Target, a ubiquitin-like domain-containing protein from Amygdaloideae: MVLIIITGGQVTPEIETPHSATILDVKRGIEERLNVEVKRQTLWLDEIMLQDEDRVGNYFPQRYGVLRLSVTPWPGDPKCIIWVRNKNEHLGFVRIRETVMVADLRSKIERRWGILSGVTMFHLDTEMIDDRPLSAYYITDNSVVEIKIEIETR

Starting minibinder: SRAFAKRISTEMLEAMYAFLREQLAEIQARARRRGRTSAQQQERMNFIREFAGFVARQLRLKAEGREPELTPEEERQLEMMEEEVAELRAE

Structure prediction before any mutation:
């Protein structure tokens, strides 16, 4: 088994895979983890673009590796469906472009659900920072954003 | 607040239902291509099924001339869906 750390964005997931697995298998694992379509993924070892047919063991004979993920943008920058959850409960969804800032999503959520105290937003347990685009967190169509509604403390 | 639920049109409720059915079908199609459904996909499908059933109930009540009894949470969810569907139809 190889533990592969996926870099290139604000979220760094870990994918565990057999040495016999292909790069396509890794991309399918990333798709399951990040909900980023395989066809939009390019995996890099340093400056080498990995091919779908390549074996993980050919690049990582050891038990761990690091790959950089780059994601091809959707043509036309369409609005995506972003699901919103709070405390293991889906609140609903919003439609928003993956290229807008995290601050824009925060404002839309706060307005949509009447939240006055503010929210903290997470994608895959990673806190989202207002001055980054959503795509930096691998947010795309059908992504799930967890929120924590801030509580006013006295 | 009661006025909001009363003013949602049959056309809007039908658009909400159609949108929810389309989203459910898309998640199911993706799960079929992968040969399994993830826990997050199952949670989303469950939410969609529950909300679609709720929307269908509102359609039935309006068709019968009955007034819905909505919790504050249900009113909020209808209001949110109306906003998204209205944006979609304006595009």

All structures and outcomes here are computed predictions, untested by experiment.

## Mutant 1

Q: Would replacing the starting design, our first baseline, with E87→S improve predicted binding?

A: No, it is a setback. Binder position 87 lies in helix 4, but neither design docks reliably, so contacts cannot explain the loss.

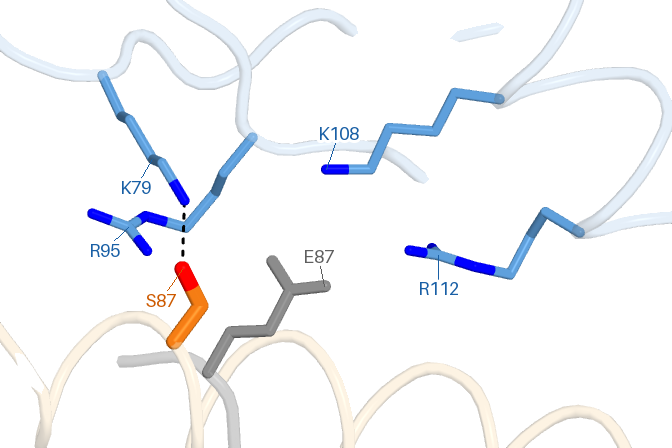
E87→S, with the old side chain gray, the new one orange, and target residues K79, R95, K108 and R112 blue. Here and below, any dashes link polar atoms that lie close in one sampled model; a bond that most other predictions lack is treated as absent in the text.

## Mutant 2

Q: For modelled binding, is Q40→V an upgrade or a downgrade?

A: A downgrade. A polar amide in binder helix 3 becomes a small hydrophobic group. The binding mode stays uncertain, leaving the cause unknown.

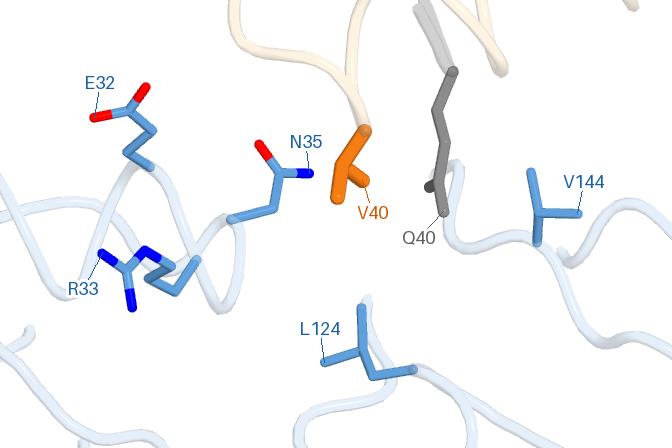
Q40→V with target residues E32, R33, N35, L124 and V144.

## Mutant 3

Q: Is E87→I predicted to be favourable for binding?

A: No, unfavourable. Hydrophobic isoleucine, like polar serine, fares worse than glutamate here, again with no dependable structure to say why.

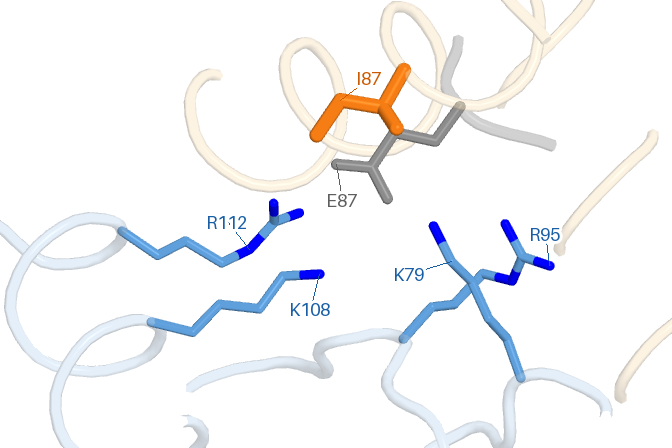
E87→I with target residues K79, R95, K108 and R112.

## Mutant 4

Q: Would switching to F47→K improve expected binding?

A: No, it is a step back. An aromatic ring in binder helix 3 gives way to a positive charge, but neither design has trustworthy contacts to compare. The starting design remains the baseline.

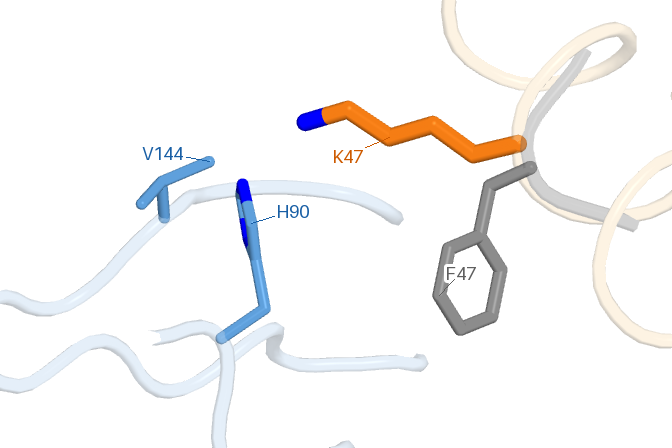
F47→K with target H90 and V144, the old binder overlaid on the new pose.

## Mutant 5

Q: Is E73→L an upgrade or a downgrade in predicted binding?

A: A large upgrade, and it becomes the baseline. The binder now has a credible placement, with L73 in helix 4 resting against target E89. The original glutamate may have repelled that acidic residue, whereas uncharged leucine can lie along its side-chain carbons.

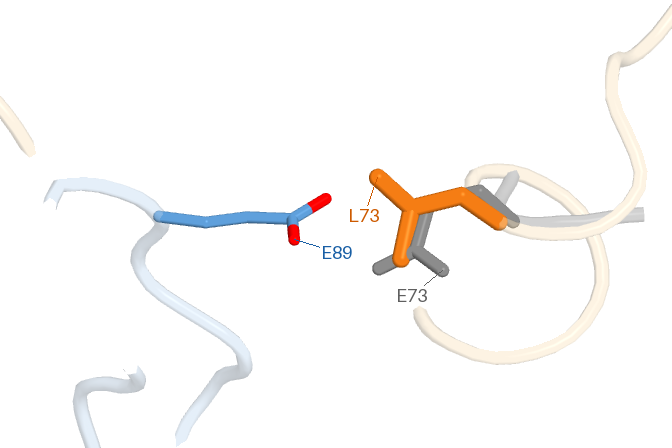
E73→L with target E89.

## Mutant 6

Q: With L73 in place, does R44→V favour computed binding?

A: Yes, strongly, and this replacement is also carried forward. In binder helix 3, R44 touches target N142 and V144 and hydrogen-bonds to the N142 backbone. Valine instead sits against target W83 and N142, suggesting that a compact hydrophobic group suits the spot beside the tryptophan.

Elsewhere, binder E43 and F47 gain contact with target V144 and V84 respectively, and binder Q77 hydrogen-bonds to the backbone of target L91. Binder M80 and E87 lose their interactions with target R112.

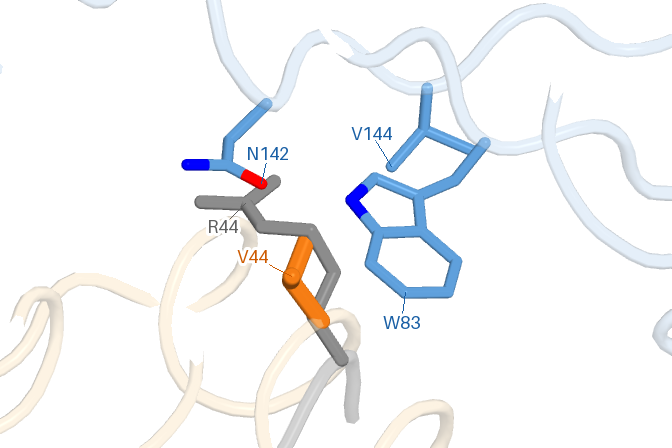
R44→V with target W83, N142 and V144.

## Mutant 7

Q: Would trading the baseline for V44→M improve predicted binding?

A: No, it is a major setback. Methionine still meets target W83 and N142, but binder Q77 loses its hydrogen bond, and binder E43 and E84 lose packing with target V144 and R112 respectively. Binder E87 gains a salt bridge to target K108. Since both methionine and arginine trail valine, a long side chain here may disturb how the binder seats.

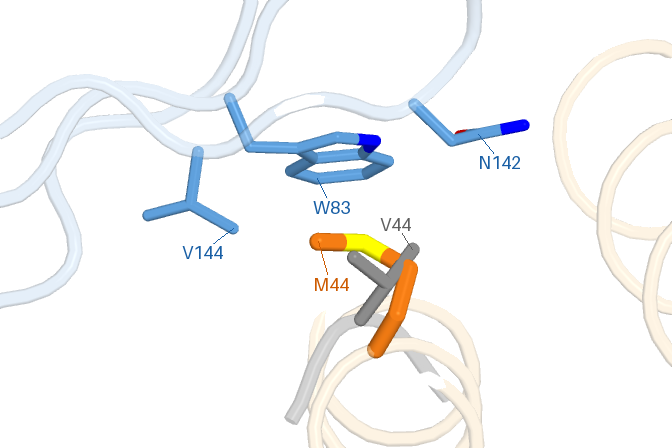
V44→M with target W83, N142 and V144.

## Mutant 8

Q: Does R34→N upgrade or downgrade modelled binding?

A: Neither; it is a sideways move, and the baseline keeps R34. This arginine in binder helix 2 forms salt bridges with target E31 and E32. Asparagine offers a hydrogen bond to E31 instead, so the charge pairing appears dispensable.

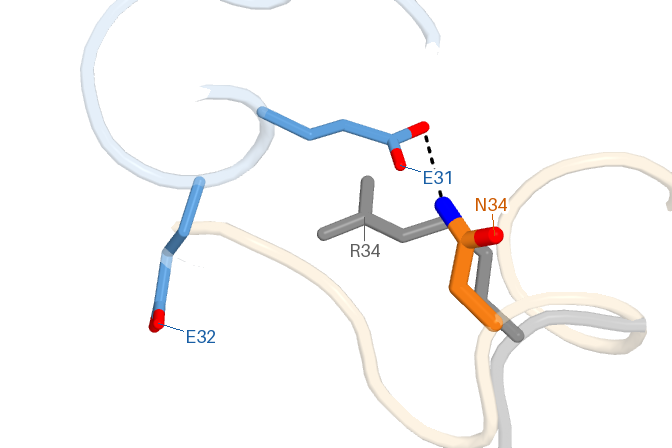
R34→N with target E31 and E32.

## Mutant 9

Q: Is L20→Y a favourable replacement for predicted binding?

A: No, unfavourable. L20 in binder helix 2 only grazes target W83 and F93, while tyrosine presses against both. Packing with target R112 also passes from binder E83 to M80. The larger ring may shift the fit, though the contacts give no clear cause.

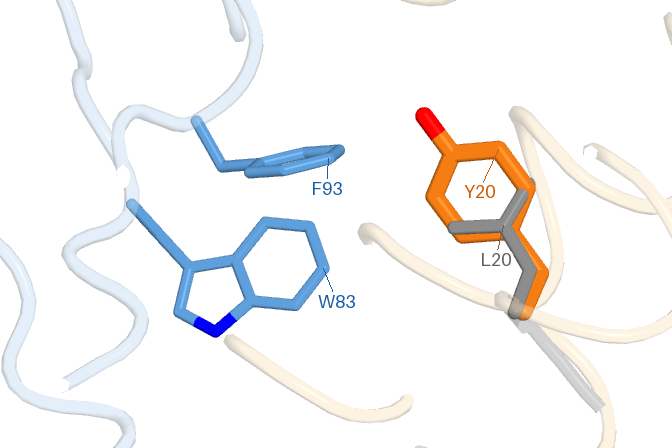
L20→Y with target W83 and F93.

## Mutant 10

Q: Would adopting M80→A improve computed binding?

A: Yes, it is an improvement and joins the baseline. M80 in binder helix 4 lies against target G92, F93 and W113, whereas alanine meets target R112 and W113. Binder E87 exchanges its salt bridge to target K79 for bridges to K108 and R112.

The smaller side chain may let the helix settle toward these basic residues. The gain comes although binder Q77 loses its hydrogen bond to target L91 and binder E84 loses packing with target R95.

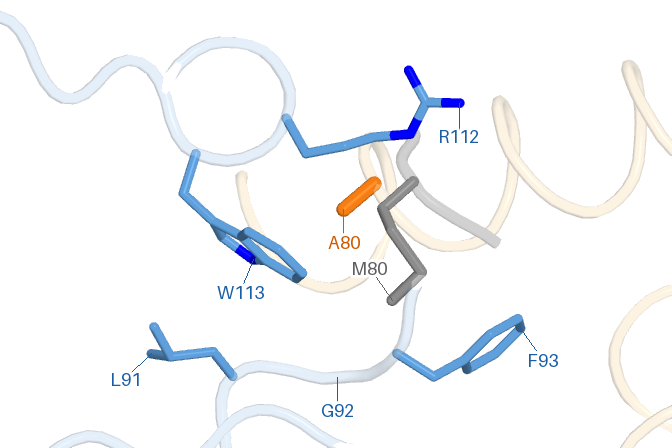
M80→A with target L91, G92, F93, R112 and W113.

## Mutant 11

Q: For expected binding, is E84→W a step up or down?

A: A long step down. E84 in binder helix 4 forms salt bridges with target K108 and R112, hydrogen-bonds to the R95 backbone, and nestles against F93, V94 and R112. Tryptophan touches target I81, F93 and R95 but makes none of those polar links.

Binder F47 also loses target V84, and binder F51 loses target H90 and L91. Lost charge and added bulk probably both contribute.

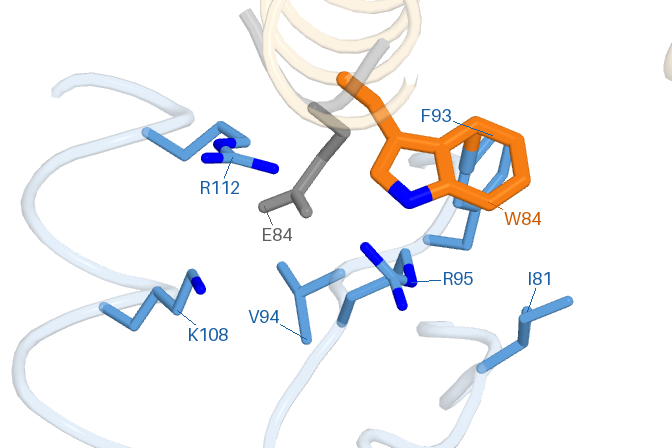
E84→W with target I81, F93, V94, R95, K108 and R112.

## Mutant 12

Q: Is E84→K predicted to favour binding?

A: No, it is highly unfavourable, and the binder can no longer be placed with confidence. Lysine puts a positive charge where glutamate pairs with target K108 and R112, making repulsion a likely cause.

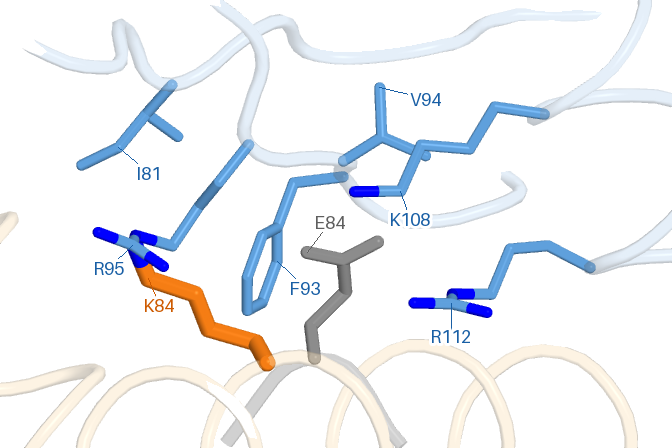
E84→K overlaid on the earlier design's pose, with target residues including R95, K108 and R112.

## Mutant 13

Q: Would moving to E43→F improve modelled binding?

A: No, it is a lateral change and is not kept. E43 in binder helix 3 forms a salt bridge with target R85 and touches V144. Phenylalanine lies against target R85, H90 and V144, so added packing may offset the lost charge pair.

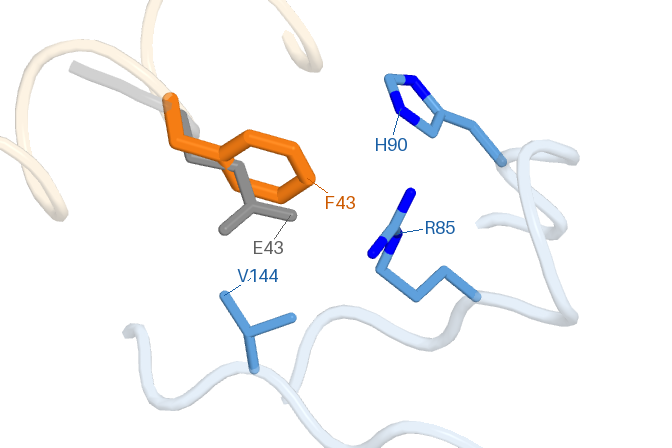
E43→F with target R85, H90 and V144.

## Mutant 14

Q: Is E84→D an upgrade or a downgrade for computed binding?

A: A downgrade. Aspartate keeps the salt bridge to target R112 but loses the K108 bridge and the hydrogen bond to the R95 backbone. Among other shifts, binder E87 turns from target K108 and R112 to K79, and binder A80 loses target W113. Aspartate has the same charge but is one carbon shorter, so reach seems to matter too.

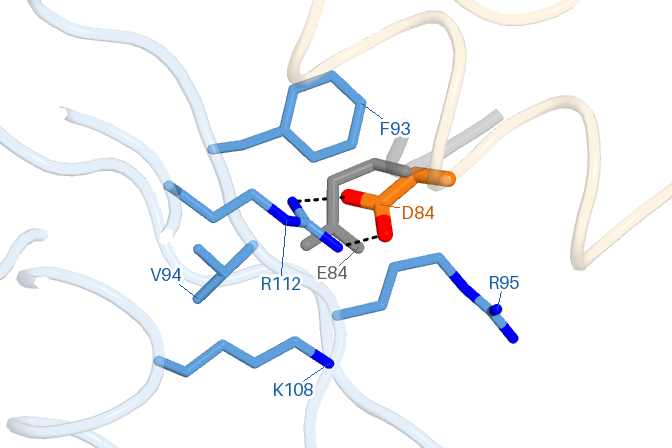
E84→D with target F93, V94, R95, K108 and R112.

## Mutant 15

Q: Is E83→Q favourable for predicted binding?

A: It is neutral, and the baseline keeps E83. In binder helix 4, glutamine still rests against target R112, with a hydrogen bond in place of the salt bridge. A polar partner appears sufficient here.

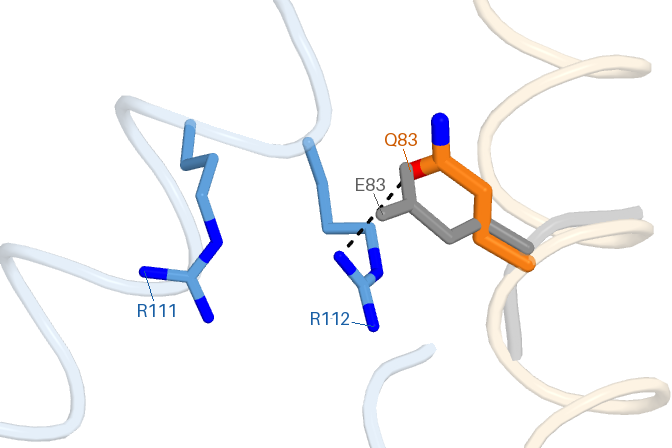
E83→Q with target R111 and R112.

## The best design

Mutant 10, carrying R44→V/E73→L/M80→A, ranks best overall, with a confidently modelled interface and far better predicted binding than the start.

Its sequence: SRAFAKRISTEMLEAMYAFLREQLAEIQARARRRGRTSAQQQEVMNFIREFAGFVARQLRLKAEGREPELTPLEERQLEAMEEEVAELRAE

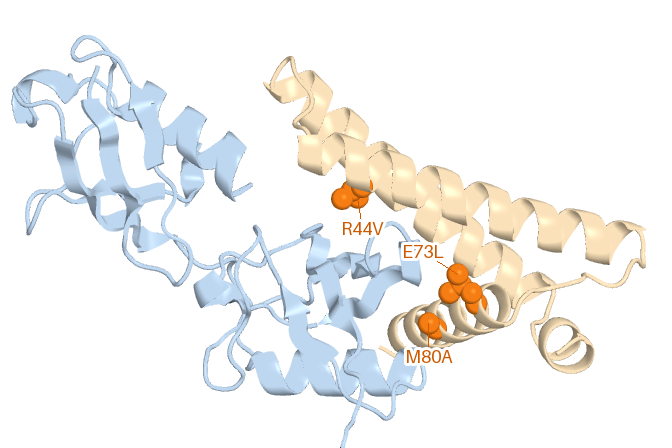
The final complex, with the target pale blue, the binder pale orange, and side chains that differ from the start as orange spheres.

## What this target wants

The predictions favour a hydrophobic binder face over the target's strands. Binder V44, F47 and I48 cover target W83, binder F51 meets target H90 through G92, and binder F19 and M81 meet target F93. Size seems to matter: compact valine is preferred at binder position 44 and alanine at 80. At binder position 73, beside target E89, leucine is strongly preferred to glutamate.

They also favour acidic residues facing target K108 and R112, especially binder E84, whose charge and length both appear important, supported by E87. Binder positions 34, 43 and 83 are more forgiving, each tolerating the uncharged replacement tried.

In the binder, the predictions argue against long side chains at 44, tyrosine at 20, and shortening, enlarging or reversing the charge of E84. Lysine at 47, valine at 40, and serine or isoleucine at 87 also fare worse, though these are tested only in designs with an uncertain binding mode.